Biochemist: A phenylalanine sits on a loop of our target, a pentapeptide repeat-containing protein from Zarconia navalis. How does the minibinder meet it?

The target sequence is: MDSKIDGRMNVEQLKKDYDRGRRDFCCLDLGGTNLSGFTLDEVDFTGTNLSDADLSRVSLFGANLSHVDLSGANLRGANLERTNLEGACLHRSRLDLANLCHANLTGTDLKTATLKGAQIFAANLEDAADLWGAVLPDGTTVTTHARSA

The starting binder is: MTRAERIRILLVKSFTGLSPEKSEEFLELLDEILENADPDDEESLREYAEELYEEVLPDAPHSREEVIEDLIKKIKKIKKQ

This is the structural model for those sequences.
């Protein structure tokens, strides 16, 4: 089909490309797409728009997600182990039950994200750019008085 | 909240499934380590981290060595401030 004309990649083409060995998916527009349950290990999504996407139970093990827009995305139960999320936007995202072990979260925007039950062992969540309003793995909510006065 | 305090709090929360009592024990032991440990003495840091693991974390789902290495890394990060 003529997916090249619109500049968006549809889900069927993405899966076909991945199965054929493609890993470079940088700077694409995949906003709002349903990728639930896909295996996309080791992909390079640098700079890709995945806002409001359904990525529930996706496997992104070892993926490069630097500067990705994941705002509002559903990542419930996703495997994000060993991902690079440097500078990613995860504002309002749902990461409940996700595996973030060993993830690089430097500079990540996690404002109002939910991480209840998420595994954050060996992740550097402390280096996130913003955790205001986030629900942590134990269910407590991050609040701050100094940031918004 | 200082960056050191943020690291301290997030470290204990990275171990899901700890009872409130175990979490409090973790923080008490961690604070003793932070007062007494020399961040440049790797062998001493490992001994502290091993003690913390054995007292509070032996049922964690991660390997003993992975936990001990993460504890050492985070303690050093706190002490660098």
């Amino acid at each position: 089909m003529d997916s090249k004309i619109d500049g968006r990649m549809n889900v069927e083409q993405l899966k076909k490309d991945y199965d054929r060995g493609r890993r470079d998916f940088c700077c694409l527009d995949l906003g709002g797409t349903n990728l639930s349950g896909f295996t996309l290990d080791e992909v390079d999504f640098t700079g890709t728009n995945l806002s409001d996407a359904d990525l529930s139970r996706v496997s992104l093990f070892g993926a490069n997600l630097s500067h990705v827009d994941l705002s509002g995305a559903n990542l419930r139960g996703a495997n994000l182990e060993r991902t690079n999320l440097e500078g990613a936007c995860l504002h309002r995202s749902r990461l409940d039950l996700a595996n973030l072990c060993h993830a690089n979260l430097t500079g990540t925007d996690l404002k109002t994200a939910t991480l209840k039950g998420a595994q954050i062992f060996a992740a550097n969540l402390e280096d996130a750019a913003d955790l205001w309003g986030a629900v942590l793995p134990d269910g407590t909510t991050v609040t701050t008085h100094a940031r918004s006065a | 909240m200082t960056r050191a305090e943020r690291i301290r709090i997030l470290l204990v929360k990275s171990f899901t499934g700890l009872s409130p009592e175990k979490s409090e024990e973790f923080l008490e032991l961690l604070d003793e380590i932070l007062e007494n440990a020399d961040p440049d003495d790797e062998e001493s840091l490992r001994e502290y981290a091993e003690e913390l693991y054995e007292e509070v974390l032996p049922d964690a789902p991660h390997s003993r060595e992975e936990v001990i290495e993460d504890l050492i890394k985070k303690i050093k990060k706190i002490k660098k401030q």

Structural biologist: That residue is Phe121, and the binder surrounds it with Phe15, His62, Glu66, Val67 and Asp70. The binder's first helix lies against target Ile120, Leu125 and Leu136, while its first and fourth helices both reach the acidic Glu126 and Asp127. All structures and binding outcomes here are computer predictions, not measurements.

Biochemist: What happens with the binder swaps p.His62Tyr and p.Glu66Asp?

Structural biologist: They give a predicted gain over the start, and both are kept. Loop position 62 and fourth-helix position 66 touch target Phe121 before and after, while binder Arg6 loses its hydrogen bonds to the target backbone. Tyrosine's larger ring or the shorter acid may fit Phe121 better, but their effects cannot be separated.

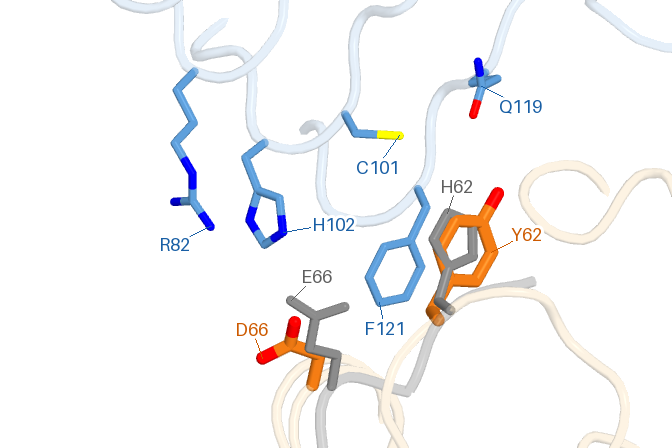
The swaps p.His62Tyr and p.Glu66Asp near target His102, Gln119 and Phe121, with old side chains gray, new ones orange and target residues blue. Dashes in these pictures mark polar contacts in a single prediction; the text follows the consensus of the predictions, so the two can differ.

Biochemist: And adding p.Arg6Glu and p.Lys13Leu in the first helix?

Structural biologist: Another predicted gain, so both carry forward. Binder Arg6 only grazes the target, whereas Glu6 forms a salt bridge with target Arg147. Leu13 gives up lysine's salt bridge to target Asp138 but stays against that residue and adds Leu136. Better charge matching, nonpolar contact or both could be responsible.

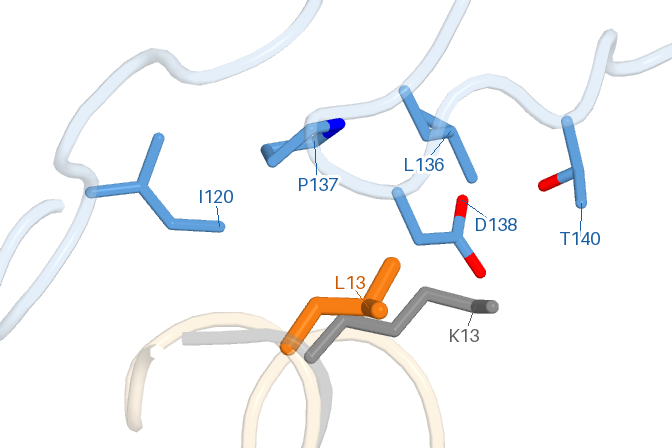
The swap p.Lys13Leu beside target Leu136, Pro137 and Asp138.

Biochemist: What about p.Leu10Ile with p.Phe15His?

Structural biologist: That is a predicted loss against the best design so far. In the first helix, Leu10 contacts target Leu125, Glu126 and Leu136, but isoleucine misses Leu136. On the following loop, His15 still meets target Phe121, though with a more polar ring. Either swap could weaken the nonpolar fit.

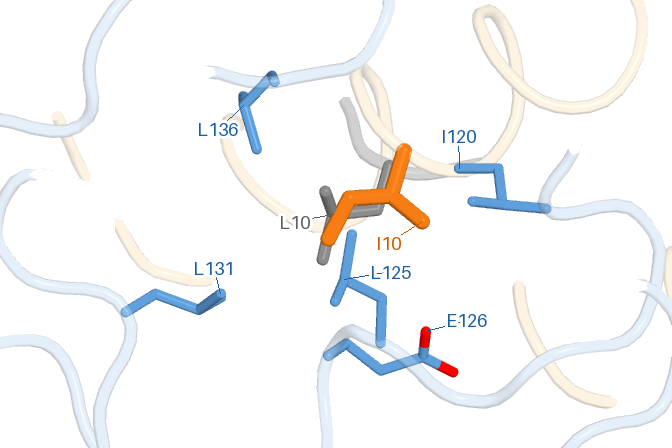
The swap p.Leu10Ile among target Leu125, Glu126 and Leu136.

Biochemist: How does p.Arg3Lys fare alone?

Structural biologist: It brings a predicted gain and is retained. This first-helix position loses its salt bridge to target Asp127, keeps its hydrogen bond to the Glu126 backbone, and adds a backbone-to-backbone bond with Arg147. Binder Met1 also bonds to that backbone, Glu6 settles against target Ala146, and Ser14 reaches Phe121. Lysine seems to let the binder's beginning sit closer to the target's tail.

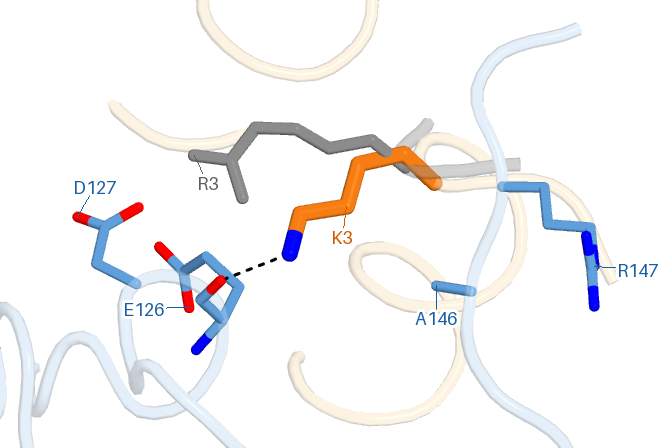
The swap p.Arg3Lys with target Glu126, Asp127, Ala146 and Arg147.

Biochemist: What do p.Thr2Gln and p.Phe15Met do?

Structural biologist: They cause a large predicted loss. Beforehand, binder Thr2 brushes the target's tail and Phe15 rests against target Phe121. Afterwards the binder cannot be placed reliably, so there are no new contacts to interpret. Losing the aromatic pairing is a plausible cause, but it is not isolated.

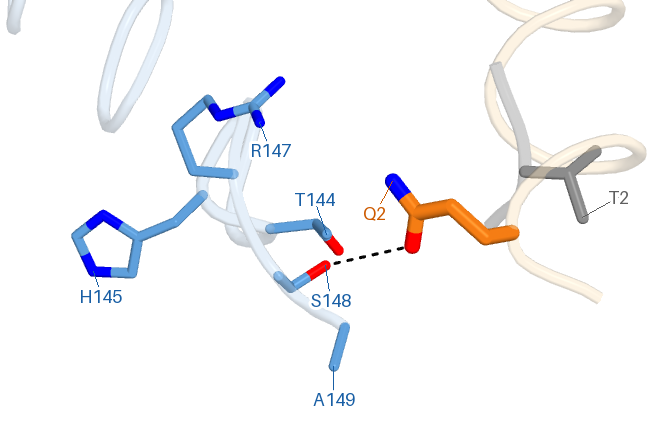
The swap p.Thr2Gln near target Arg147, Ser148 and Ala149.

Biochemist: And p.Thr2Glu together with p.Leu10Lys?

Structural biologist: Again the predicted loss is large, and the binding arrangement is uncertain. Lysine would put a charge where leucine meets target Leu125 and Leu136, and burying a charge is usually costly. The new glutamate may contribute too.

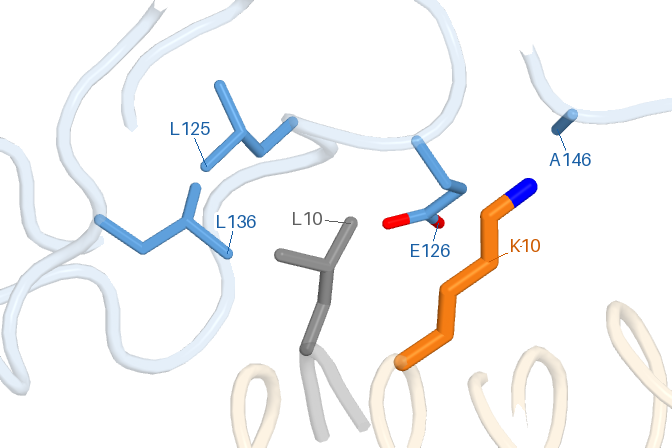
The swap p.Leu10Lys, laid onto the earlier design's pose, near target Leu125, Glu126 and Leu136.

Biochemist: Suppose the swaps are p.Leu10Val and p.Ser14Thr?

Structural biologist: This design shows a large predicted loss. Val10 falls short of target Leu136, and Thr14 keeps target Phe121 but loses Ile120. The backbone bonds from binder Met1 and Lys3 to target Arg147 also disappear. Both new side chains branch close to the backbone, which may suit this helix poorly.

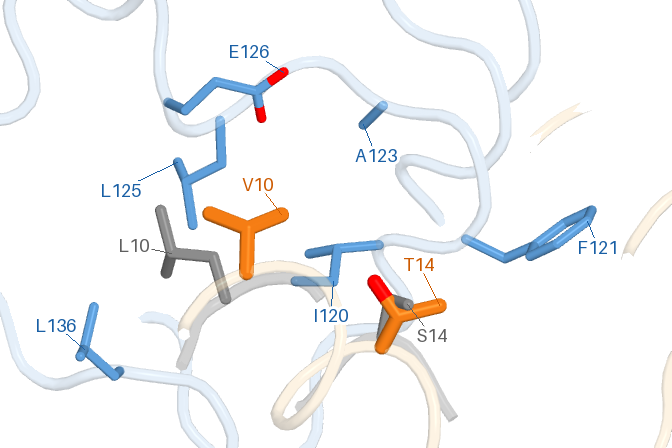
The swaps p.Leu10Val and p.Ser14Thr facing target Ile120, Phe121, Leu125 and Leu136.

Biochemist: What about p.Asp70Phe in the fourth helix?

Structural biologist: The result is a predicted loss. Phenylalanine touches target Phe121 and Ala122, just as aspartate does. Binder Lys74 gains a salt bridge to target Glu126 but loses its hydrogen bond to the Ala123 backbone, and Lys3 and Glu6 lose contacts with the target's tail. The ring may shift the binder without finding new partners.

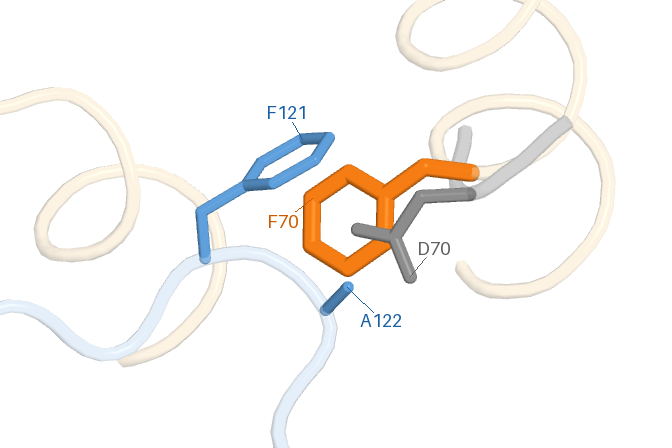
The swap p.Asp70Phe beside target Phe121 and Ala122.

Biochemist: And p.Ser23Arg in the second helix?

Structural biologist: With a predicted gain, it becomes the best design so far. Neither serine nor arginine makes a lasting contact with the target, so the contacts do not explain this result.

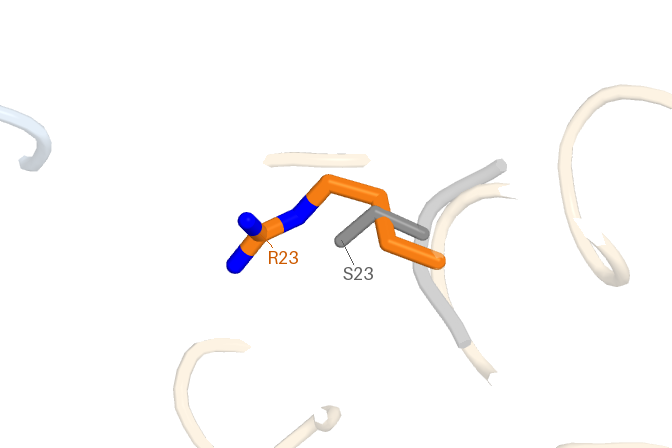
The swap p.Ser23Arg, with no target residue close enough to be drawn.

Biochemist: With Arg23 in place, what does p.Asp70Phe do?

Structural biologist: It still produces a predicted loss. Its target neighbours remain Phe121 and Ala122, and binder Lys74 again gains the salt bridge to Glu126. This time the other contacts survive, so their disruption cannot be the whole explanation.

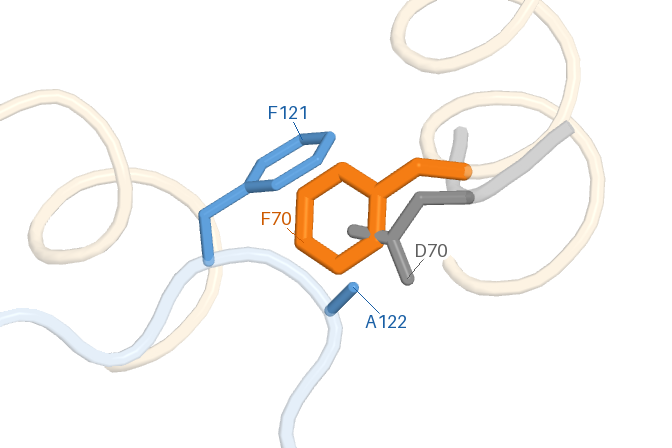
The swap p.Asp70Phe with target Phe121 and Ala122.

Biochemist: What if p.Ser44Gln accompanies p.Asp70Phe?

Structural biologist: Then the predicted loss is large. Phe70 keeps the same neighbours, and binder Lys74 trades its packing against target Glu126 for a salt bridge. Position 44, in the third helix, has no persistent target contact with either side chain. Comparison with the previous design suggests that glutamine adds a cost, for reasons that remain unclear.

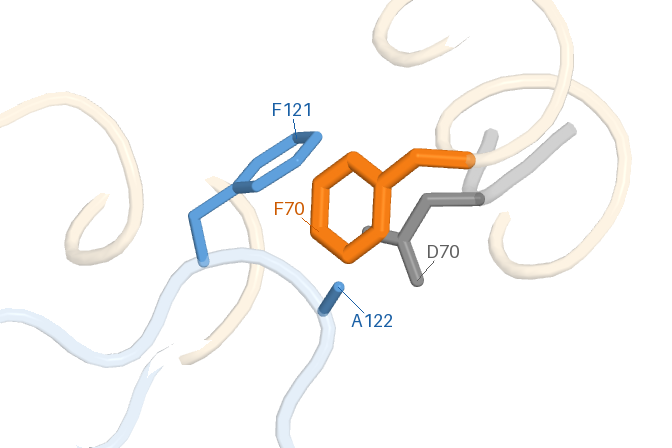
Target Phe121 and Ala122 next to the swap p.Asp70Phe.

Biochemist: How do p.Met1Phe and p.Leu13Tyr turn out?

Structural biologist: Together they make a large predicted loss. Tyr13 hydrogen-bonds to target Asp138 but loses Leu136. Met1 skims target Thr144 through Arg147, whereas Phe1 skims only Ala146. Binder Lys3 also loses its bond to Arg147, and Glu6 its contact with Ala146. Either ring could be responsible.

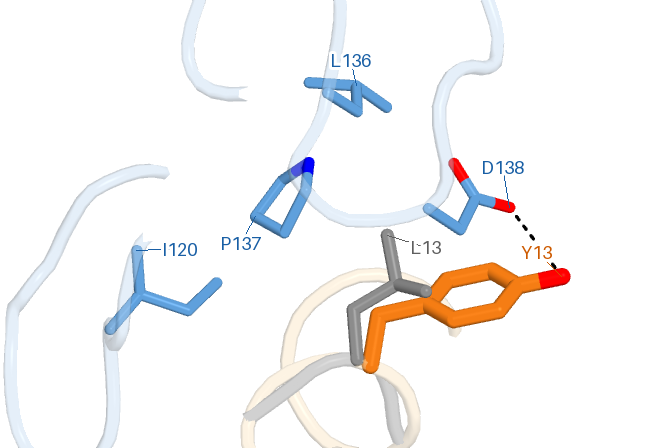
The swap p.Leu13Tyr near target Leu136, Pro137 and Asp138.

Biochemist: What comes of p.Leu30Phe?

Structural biologist: A predicted loss. Neither residue at this second-helix position steadily touches the target, yet binder Thr2, Lys3 and Glu6 lose contacts with target Ala149, Arg147 and Ala146, respectively. The bulkier side chain may act indirectly, by altering how the binder's helices fit together.

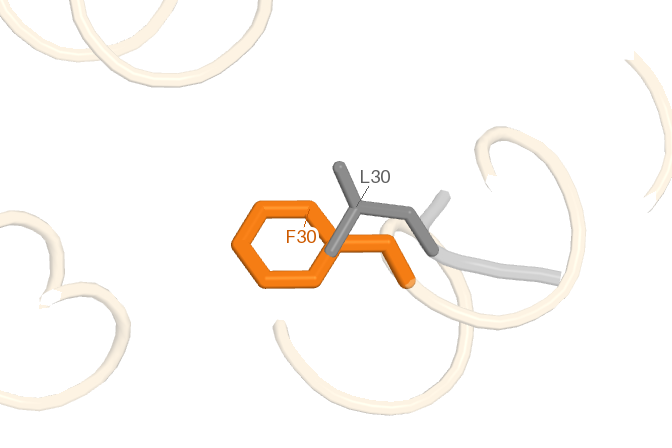
The swap p.Leu30Phe, with no target residue near enough to show.

Biochemist: And p.Leu13Asn?

Structural biologist: Predicted binding is essentially unchanged, so Leu13 stays. Asparagine retains target Leu136 and Asp138, adds Pro137, and hydrogen-bonds to both the backbone and side chain of Asp138. Binder Thr16 also reaches Pro137, while Ser14 loses target Ile120. The new bonds may only repay the cost of removing water from polar groups.

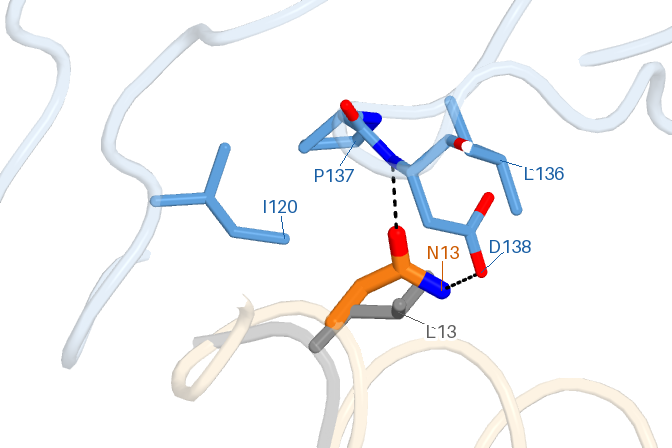
The swap p.Leu13Asn with target Ile120, Leu136, Pro137 and Asp138.

Biochemist: What about p.Leu10Tyr with p.Phe15Pro?

Structural biologist: That pair suffers a large predicted loss, and no dependable picture of the complex emerges. Tyrosine may be too big for leucine's place against target Leu125 and Leu136, while proline removes an aromatic partner of Phe121 and constrains the binder's loop.

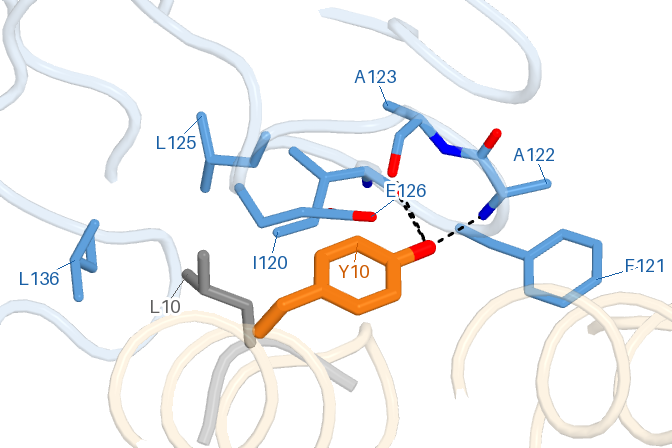
The swap p.Leu10Tyr near target Ile120, Leu125, Glu126 and Leu136.

Biochemist: How does p.Lys77Trp fare?

Structural biologist: This single swap gives a large predicted loss. From the fourth helix, Lys77 forms salt bridges with target Glu126 and Asp127. Tryptophan still touches Glu126 and hydrogen-bonds to Asp127, but carries no charge. Binder Lys3, Glu6 and Leu10 also lose contacts. Although Lys74 picks up a salt bridge to Glu126, the acidic pair appears to favor a positive charge at position 77.

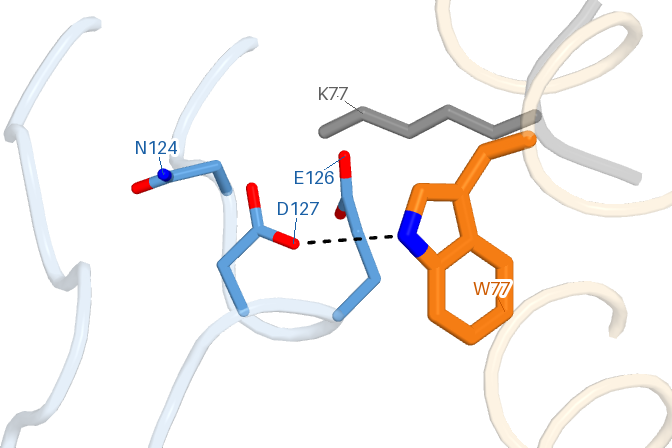
The swap p.Lys77Trp beside target Asn124, Glu126 and Asp127.

Biochemist: Which design is best overall?

Structural biologist: The one carrying p.Arg3Lys, p.Arg6Glu, p.Lys13Leu, p.Ser23Arg, p.His62Tyr and p.Glu66Asp. It shows a large predicted gain over the start, with a confidently modelled interface.

Its sequence is: MTKAEEIRILLVLSFTGLSPEKREEFLELLDEILENADPDDEESLREYAEELYEEVLPDAPYSREDVIEDLIKKIKKIKKQ

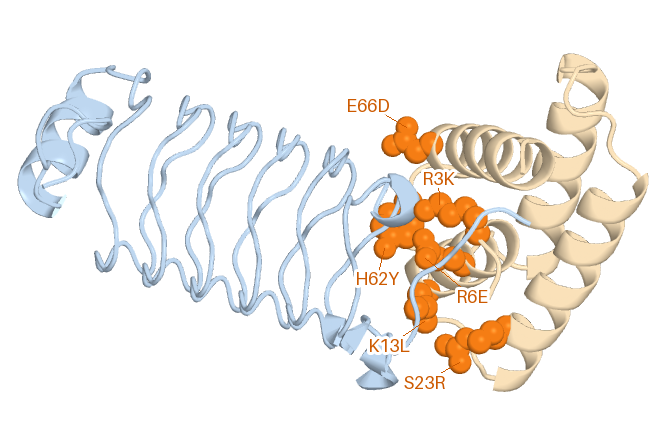
The whole final complex, with the target pale blue, the binder pale orange and side chains that differ from the start as orange spheres.

Biochemist: So what does this target want from a binder?

Structural biologist: The predictions favor surrounding target Phe121 with aromatic Phe15 and Tyr62, supported by the smaller Ser14, Asp66, Val67 and Asp70. They favor leucine at binder position 10, spanning target Leu125 and Leu136, although every replacement at 10 or 15 comes with another swap. Position 13 accepts leucine or asparagine, both of which reach Leu136.

Among polar contacts, they favor a positive Lys77 facing target Glu126 and Asp127, and Lys3 bonding to the backbones of Glu126 and Arg147, with binder Glu6 against Ala146 and Lys74 bonded to the Ala123 backbone.

They argue against phenylalanine at 70, tryptophan at 77 and probably any reshaping of position 10. Extra hydrogen bonds alone promise no predicted gain, and binder positions outside the interface deserve care too, since arginine is favored at 23 and phenylalanine is disfavored at 30.